# Nanobody swaps against a Leifsonia YdhG-like protein

The starting design is a nanobody (VHH) modelled on a mostly helical face of a YdhG-like domain-containing protein from Leifsonia.

Target: MARGVEADTVEEYLDRIGEPFSAALRTVRDRIVELLPEAEQVISYRVPVFRYHGRGLIGLSATAKECSLLLMSPPAAAALDGTLSEGSFSGATLHFPPDAPLGVDTLRTIIAYRVAEAAR

Starting design: QLQLVESGGGLVQAGGSLRLSCTASGSTFGIGWFRQGPGKEREFVAYIIVGIDITYYADSVKGRFTISRDNAKNTLYLQMNSLKSEDTAVYYCAAVDSESPTVKLVWGKGTRVTVSS

The two are predicted to dock like this:
Amino acid sequence: MARGVEADTVEEYLDRIGEPFSAALRTVRDRIVELLPEAEQVISYRVPVFRYHGRGLIGLSATAKECSLLLMSPPAAAALDGTLSEGSFSGATLHFPPDAPLGVDTLRTIIAYRVAEAAR
Amino acid sequence: QLQLVESGGGLVQAGGSLRLSCTASGSTFGIGWFRQGPGKEREFVAYIIVGIDITYYADSVKGRFTISRDNAKNTLYLQMNSLKSEDTAVYYCAAVDSESPTVKLVWGKGTRVTVSS
């Protein structure tokens, strides 16, 4: 169970989250950085969030049982639900187990959708 | 290296129809249409993610515009029906290059659509 982690930076958050969740979230975070190197990593709503052009694009968190990718867009989650080969949606959150971190193809699909939504 | 070339813009009467085309020089992962009206910020119109065949539309064009692709011609289309004066804008094609390791939009030069009353 990932609980009220007090962290000012993404690295601090990941250091304080327990295993096996911390390693899984680092794997996904690193994949996101490679896909979207211009995104700023911040703590928002007490979890890591990737900001793109001043807007929160996606976030990461963990619970007691699983990791989560926050799409931060109900329309994006609705459009992608049932189309991805991994993870499971609950609202705008894509859940994944720590032993199966989200792959590059899944992340690319989500990020491409969110980047298009945020493009100006 | 990915290049996008739009065509099909022009002058059309309100209530009319127009089809825009965008030909891509290489493989795209996601591709879509954006527009910028006079004195306005550029805005999303429609998008398709290739491979999973998801389409998405801005609320202002739902039911009037249809995005589609011809894979053999590597061409994206925007069928615009029931055009309104508010649809007057430069329409841009934008895409994510399949061969790029990063998600970054590449933009075409745009094609002008003018809807007269």
């Amino acid at each position: 169970m990932a609980r009220g982690v007090e962290a000012d930076t993404v690295e601090e958050y990941l250091d304080r989250i327990g295993e096996p969740f911390s390693a899984a979230l680092r794997t996904v975070r690193d994949r996101i950085v490679e896909l979207l190197p211009e995104a700023e990593q911040v703590i928002s709503y007490r979890v890591p969030v990737f900001r793109y052009h001043g807007r929160g694009l996606i976030g990461l968190s963990a619970t007691a049982k699983e990791c989560s990718l926050l799409l931060m867009s109900p329309p994006a989650a609705a459009a992608l639900d049932g189309t991805l080969s991994e993870g499971s949606f609950s609202g705008a959150t894509l859940h994944f187990p720590p032993d199966a971190p989200l792959g590059v193809d899944t992340l690319r699909t989500i990020i491409a959708y969110r980047v298009a939504e945020a493009a100006r | 290296q990915l290049q996008l070339v739009e065509s099909g813009g022009g002058l059309v009467q309100a209530g009319g129809s127009l089809r825009l085309s965008c030909t891509a020089s290489g493989s795209t992962f996601g591709i879509g249409w954006f527009r910028q009206g006079p004195g306005k910020e550029r805005e999303f119109v429609a998008y398709i993610i290739v491979g999973i065949d998801i389409t998405y539309y801005a609320d202002s064009v739902k039911g009037r515009f249809t995005i589609s692709r011809d894979n053999a011609k590597n061409t994206l289309y925007l069928q615009m029906n029931s055009l309104k004066s508010e649809d007057t804008a430069v329409y841009y094609c934008a895409a994510v290059d399949s061969e790029s390791p990063t998600v970054k939009l590449v933009w075409g030069k745009g094609t002008r659509v003018t809807v007269s009353s």

Numbering is sequential along each chain, and residues are the binder's unless marked as the target's. All structures and outcomes are computed predictions, untested by experiment.

In CDR3, Val103 makes a backbone hydrogen bond with target Leu35 and rests against target Ile111, Ala112 and Val115, the last shared with Leu105. Phe29 in CDR1 covers target Arg108, Thr109 and Ala112. Around CDR2, Ile49, Ile54 and Tyr56 meet target Tyr113, while framework Glu41 forms a salt bridge with target Arg120.

Each candidate is built from, and compared with, the reference: the best design so far.

## Ser98→Ala and Glu99→Asn

What happens to affinity when Ser98→Ala and Glu99→Asn enter CDR3?

Result: Predicted affinity rises, and this becomes the reference. Neither position steadily touches the target before or after, and Ile54 and Tyr56 lose some packing, so the contacts leave the gain unexplained.

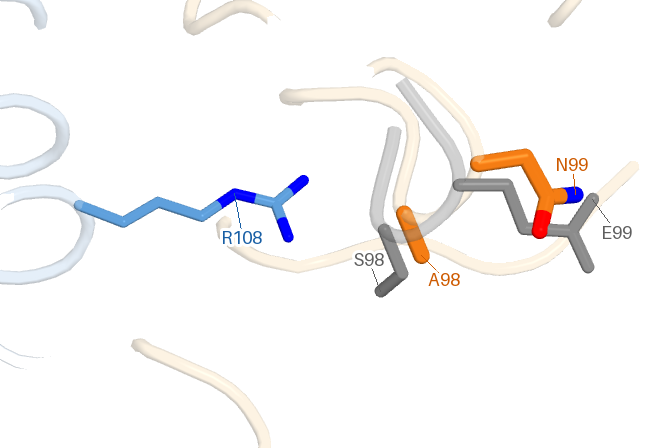
Ser98→Ala and Glu99→Asn near target Arg108, with old side chains gray, new ones orange and target residues blue. In every panel, a dashed line is a polar contact in that particular model; the text follows the consensus of the predictions, so the two can differ.

## Phe29→Trp and Lys104→His

Is binding increased, decreased or unchanged by Phe29→Trp with Lys104→His?

Result: Sharply decreased, by prediction. The larger ring keeps target Arg108 but loses target Thr109 and Ala112. His104 only grazes target Tyr52, whereas lysine forms a salt bridge with target Glu38. Either loss could matter.

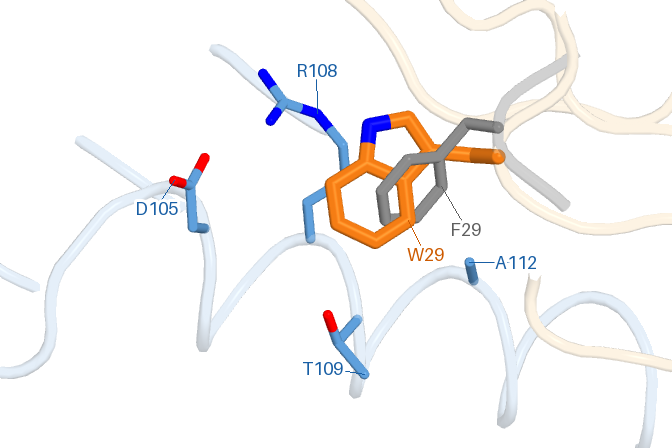
Phe29→Trp with target Arg108, Thr109 and Ala112.

## Leu105→Glu

Would Leu105→Glu strengthen the binder's grip?

Result: No, the modelled grip is far weaker. Leucine lies against target Val115, and the glutamate candidate cannot be placed reliably. Burying a charge on that nonpolar surface is probably costly.

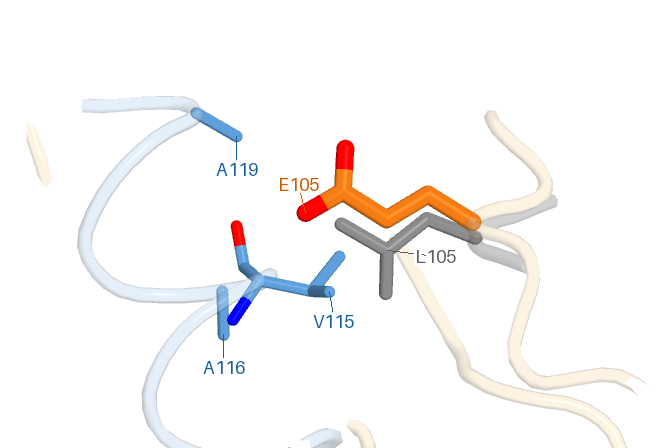
Leu105→Glu with target Val115, Ala116 and Ala119.

## Phe29→Leu and Ile49→Leu

What affinity change is expected from Phe29→Leu with Ile49→Leu?

Result: A predicted decrease. Both positions lose target Thr109: Leu29 keeps target Arg108 and Ala112, while Leu49 shifts to target Tyr113. Phe34, Ile54 and Tyr56 also shed contacts, suggesting a looser fit, though neither swap can be singled out.

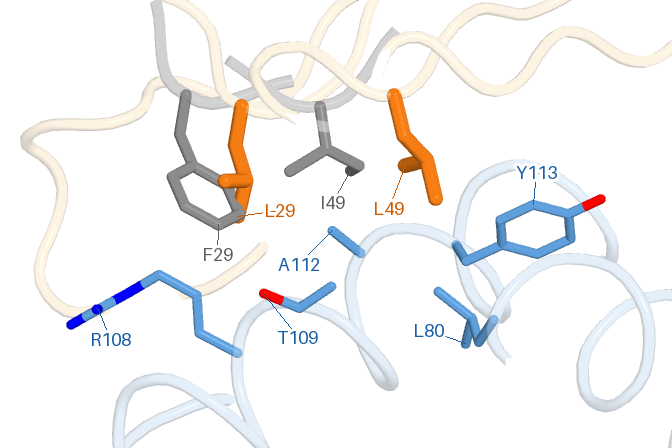
Phe29→Leu and Ile49→Leu with target Arg108, Thr109, Ala112 and Tyr113.

## Ser100→Gln and Val103→Tyr

Might the candidate with Ser100→Gln and Val103→Tyr bind more poorly?

Result: Yes, much poorer binding is expected, and no dependable pose emerges. In the reference, Ser100 merely brushes target Arg108, while Val103 nestles among target Arg108, Ile111, Ala112 and Val115. Tyrosine may be too bulky there, although glutamine could contribute.

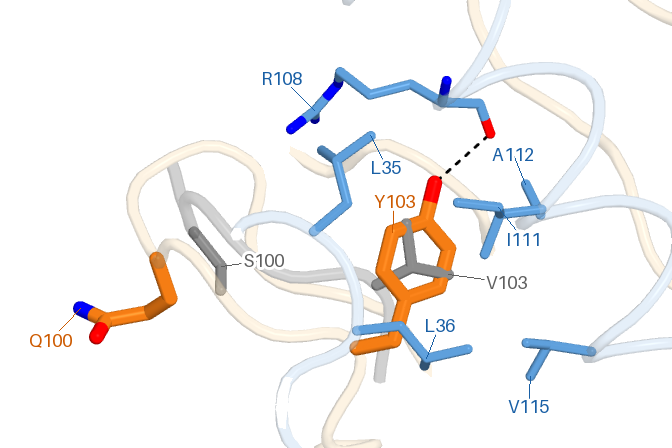
Ser100→Gln and Val103→Tyr with target Leu35, Arg108, Ile111 and Val115.

## Thr102→Ser

Is Thr102→Ser harmful or helpful?

Result: Harmful to predicted binding. Threonine leans on target Pro37; serine, lacking its methyl group, instead hydrogen-bonds to the backbone of target Leu35. Neighbouring Val103 trades target Val115 for target Leu36. The new bond apparently does not repay the lost packing.

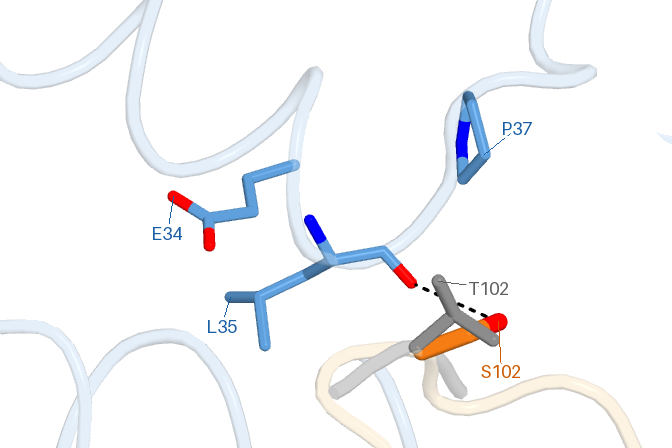
Thr102→Ser with target Glu34, Leu35 and Pro37.

## Ala98→Ser and Thr102→Ser

What happens to affinity when Ala98→Ser accompanies Thr102→Ser?

Result: Predicted affinity falls steeply. Unlike alanine, Ser98 makes a backbone hydrogen bond to target Arg108. However, Ser102 only skims target Pro37, and Val103 again leaves target Val115, suggesting that threonine helps seat the loop.

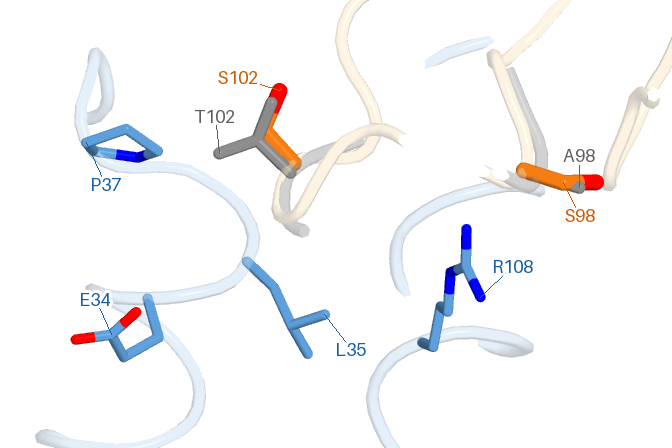
Ala98→Ser and Thr102→Ser with target Leu35, Pro37 and Arg108.

## Ile54→Lys

Would Ile54→Lys, in CDR2, tighten the hold on the target?

Result: Yes, it strengthens predicted binding and joins the reference. Both side chains rest on target Thr83, so contacts do not explain the difference. Lysine may preserve packing through its hydrocarbon stem while offering its charge to water.

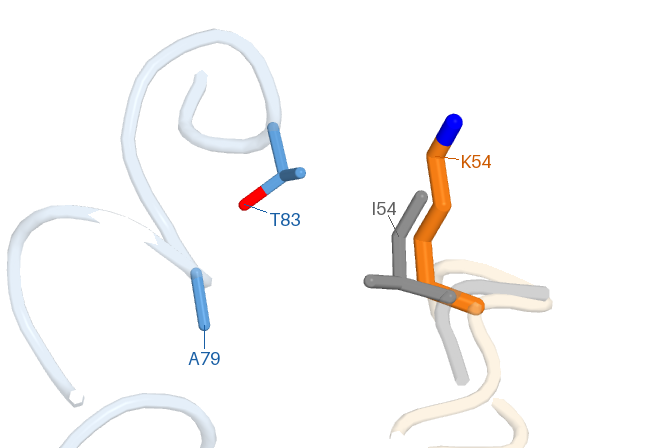
Ile54→Lys with target Ala79 and Thr83.

## Phe29→Glu and Val103→Phe

What is the expected affinity change for Phe29→Glu with Val103→Phe?

Result: A large predicted decrease, with no trustworthy placement. Glutamate removes the ring covering target Arg108, Thr109 and Ala112, while phenylalanine may crowd valine's niche beside target Ile111. Either could unseat the binder.

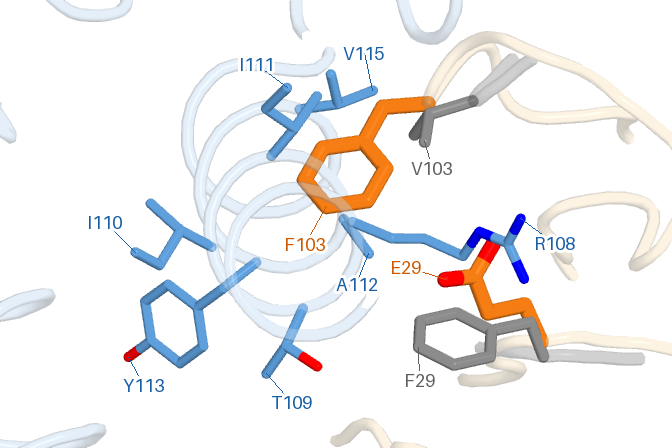
Phe29→Glu and Val103→Phe laid onto the reference's pose, with target Arg108, Ile111, Ala112 and Val115.

## Pro101→Lys and Val103→Trp

Might Pro101→Lys with Val103→Trp weaken binding?

Result: Yes, far poorer binding is expected, and the pose is uncertain. Pro101 hardly reaches target Glu34 and Leu35, but may stiffen CDR3. Tryptophan again suggests crowding at position 103, although each aromatic tried there comes with another swap.

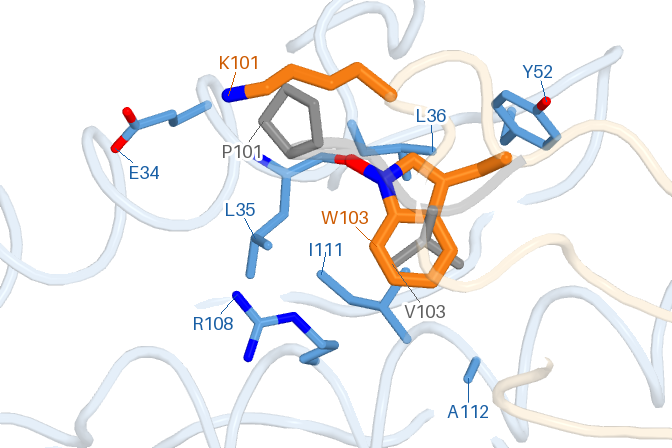
Pro101→Lys and Val103→Trp with target Glu34, Leu35, Tyr52 and Ile111.

## Tyr47→Ser and Pro101→Trp

Are Tyr47→Ser and Pro101→Trp together harmful or helpful?

Result: Very harmful, the prediction suggests. Position 47 exchanges packing on target Ala116 for a hydrogen bond to target Tyr113. Trp101 reaches target Val104, and its backbone bonds to target Arg108. Meanwhile Arg42, Ile49 and Tyr56 lose packing, which may outweigh those additions.

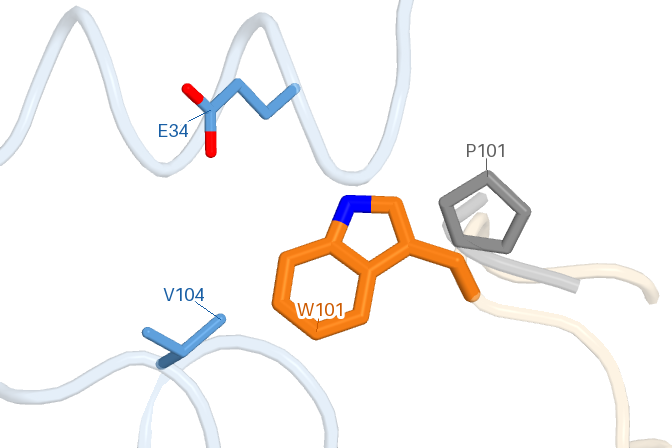
Pro101→Trp with target Glu34 and Val104.

## Leu105→Met

What does Leu105→Met do to affinity?

Result: Computed affinity drops sharply. Methionine still touches target Val115, but Phe34 leaves target Ala116, and Glu41 and Arg42 lose their salt bridge and packing with target Arg120, which Phe44 now meets. Leucine's branched shape may help position the framework.

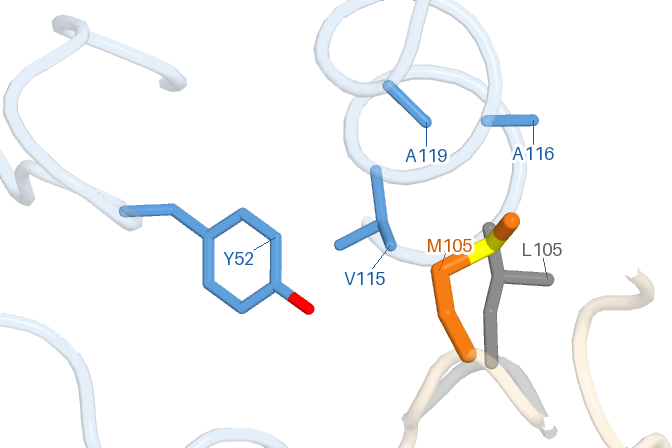
Leu105→Met with target Tyr52, Val115, Ala116 and Ala119.

## Ala98→Ser and Thr102→Ser alongside Lys54

With Lys54 present, do Ala98→Ser and Thr102→Ser leave binding increased, decreased or unchanged?

Result: Decreased, by prediction. Ser98 gains only a glancing contact with target Arg108, and Ser102 lacks threonine's firm contact with target Pro37. As in every Ser102 candidate, Val103 loses target Val115.

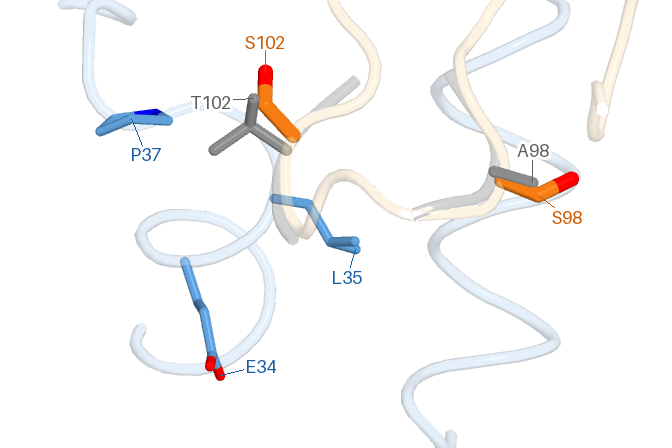
Ala98→Ser and Thr102→Ser with target Glu34, Leu35 and Pro37.

## Tyr56→Glu

Would Tyr56→Glu strengthen the grip?

Result: No, it weakens the predicted grip. Glutamate keeps target Tyr113 but loses target Ala79, to which Lys54 shifts from target Thr83. The Lys104 salt bridge also disappears. A carboxylate probably suits this largely nonpolar patch poorly.

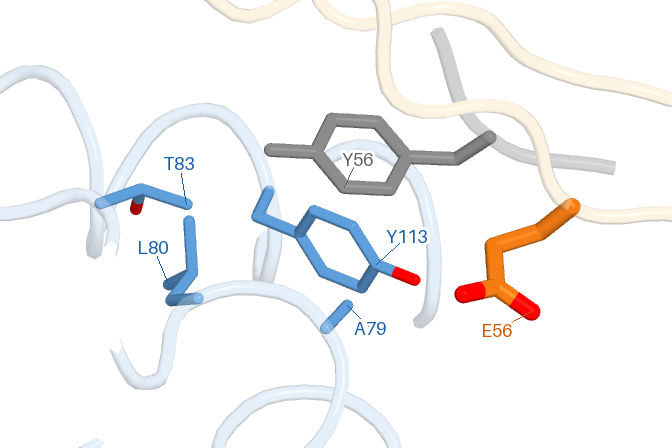
Tyr56→Glu with target Ala79, Thr83 and Tyr113.

## Ile52→Val and Leu105→Gly

What affinity change should follow Ile52→Val with Leu105→Gly?

Result: A large decrease is predicted, without a credible pose. Valine shortens a side chain touching target Thr83 and Thr109, and glycine removes the one on target Val115. The other swaps at 105 make glycine the likelier cause, without proving it.

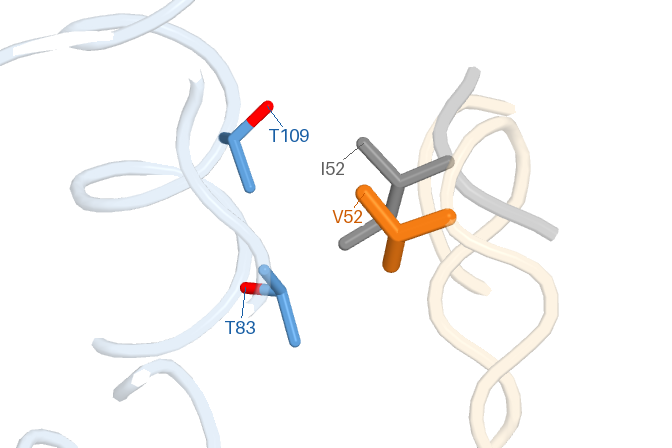
Ile52→Val with target Thr83 and Thr109.

## Ile49→Asn and Tyr56→Met

Might the candidate with Ile49→Asn and Tyr56→Met bind more poorly?

Result: No; it is predicted to bind better and becomes the reference. Asn49 keeps target Tyr113 but releases target Thr109. Met56 also keeps that tyrosine, exchanging target Ala79 for target Ala76 and Glu117. Phe44 and Tyr47 gain packing, though the Lys104 salt bridge goes. Flexible methionine may let this flank settle closer.

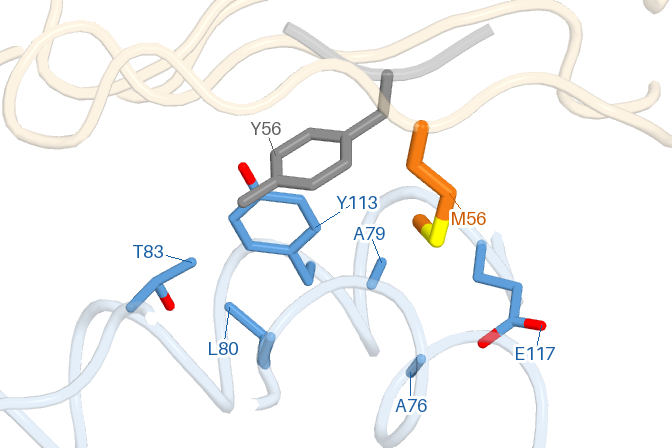
Tyr56→Met with target Ala76, Ala79, Tyr113 and Glu117.

## Met56→Tyr

Is Met56→Tyr harmful or helpful with Asn49 retained?

Result: Very harmful to predicted binding. Tyrosine returns to target Ala79, giving up target Ala76 and Glu117. Phe44 and Tyr47 lose packing, and Lys54 loses its backbone hydrogen bond to target Tyr113. This isolates methionine's value alongside Asn49, but leaves open whether asparagine itself helps.

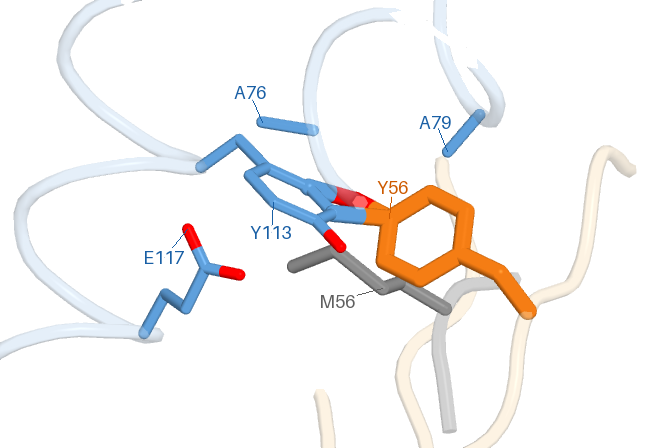
Met56→Tyr with target Ala76, Ala79, Tyr113 and Glu117.

## What the target wants

The best design carries Ser98→Ala, Glu99→Asn, Ile54→Lys, Ile49→Asn and Tyr56→Met. It is predicted to bind far better than the start, with a confidently modelled interface.

Final design: QLQLVESGGGLVQAGGSLRLSCTASGSTFGIGWFRQGPGKEREFVAYINVGIDKTMYADSVKGRFTISRDNAKNTLYLQMNSLKSEDTAVYYCAAVDANSPTVKLVWGKGTRVTVSS

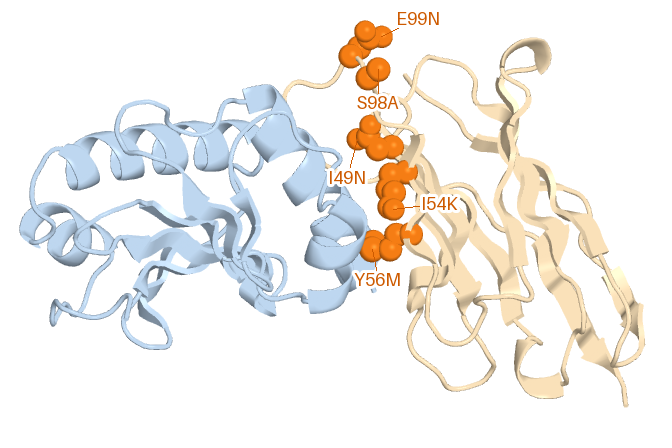
The final complex, with the target pale blue, the binder pale orange and side chains that differ from the start as orange spheres.

The predictions favor closely fitted, largely nonpolar packing along the target helix spanning Arg108 to Glu117. That means phenylalanine at binder position 29, compact valine at 103, branched leucine at 105, probably tyrosine at 47, and flexible methionine at 56 when paired with Asn49. The evidence is clearest at 56 and 105, where swaps are tried alone.

At the edges, the favored design keeps Thr102 against target Pro37, Lys54 beside target Thr83 and Glu41 paired with target Arg120. The predictions disfavor glutamate at 56 or 105, serine at 102 and, less certainly, aromatic bulk at 103. They also caution against conservative-looking swaps: methionine at 105 keeps the local contact while others are lost across the interface.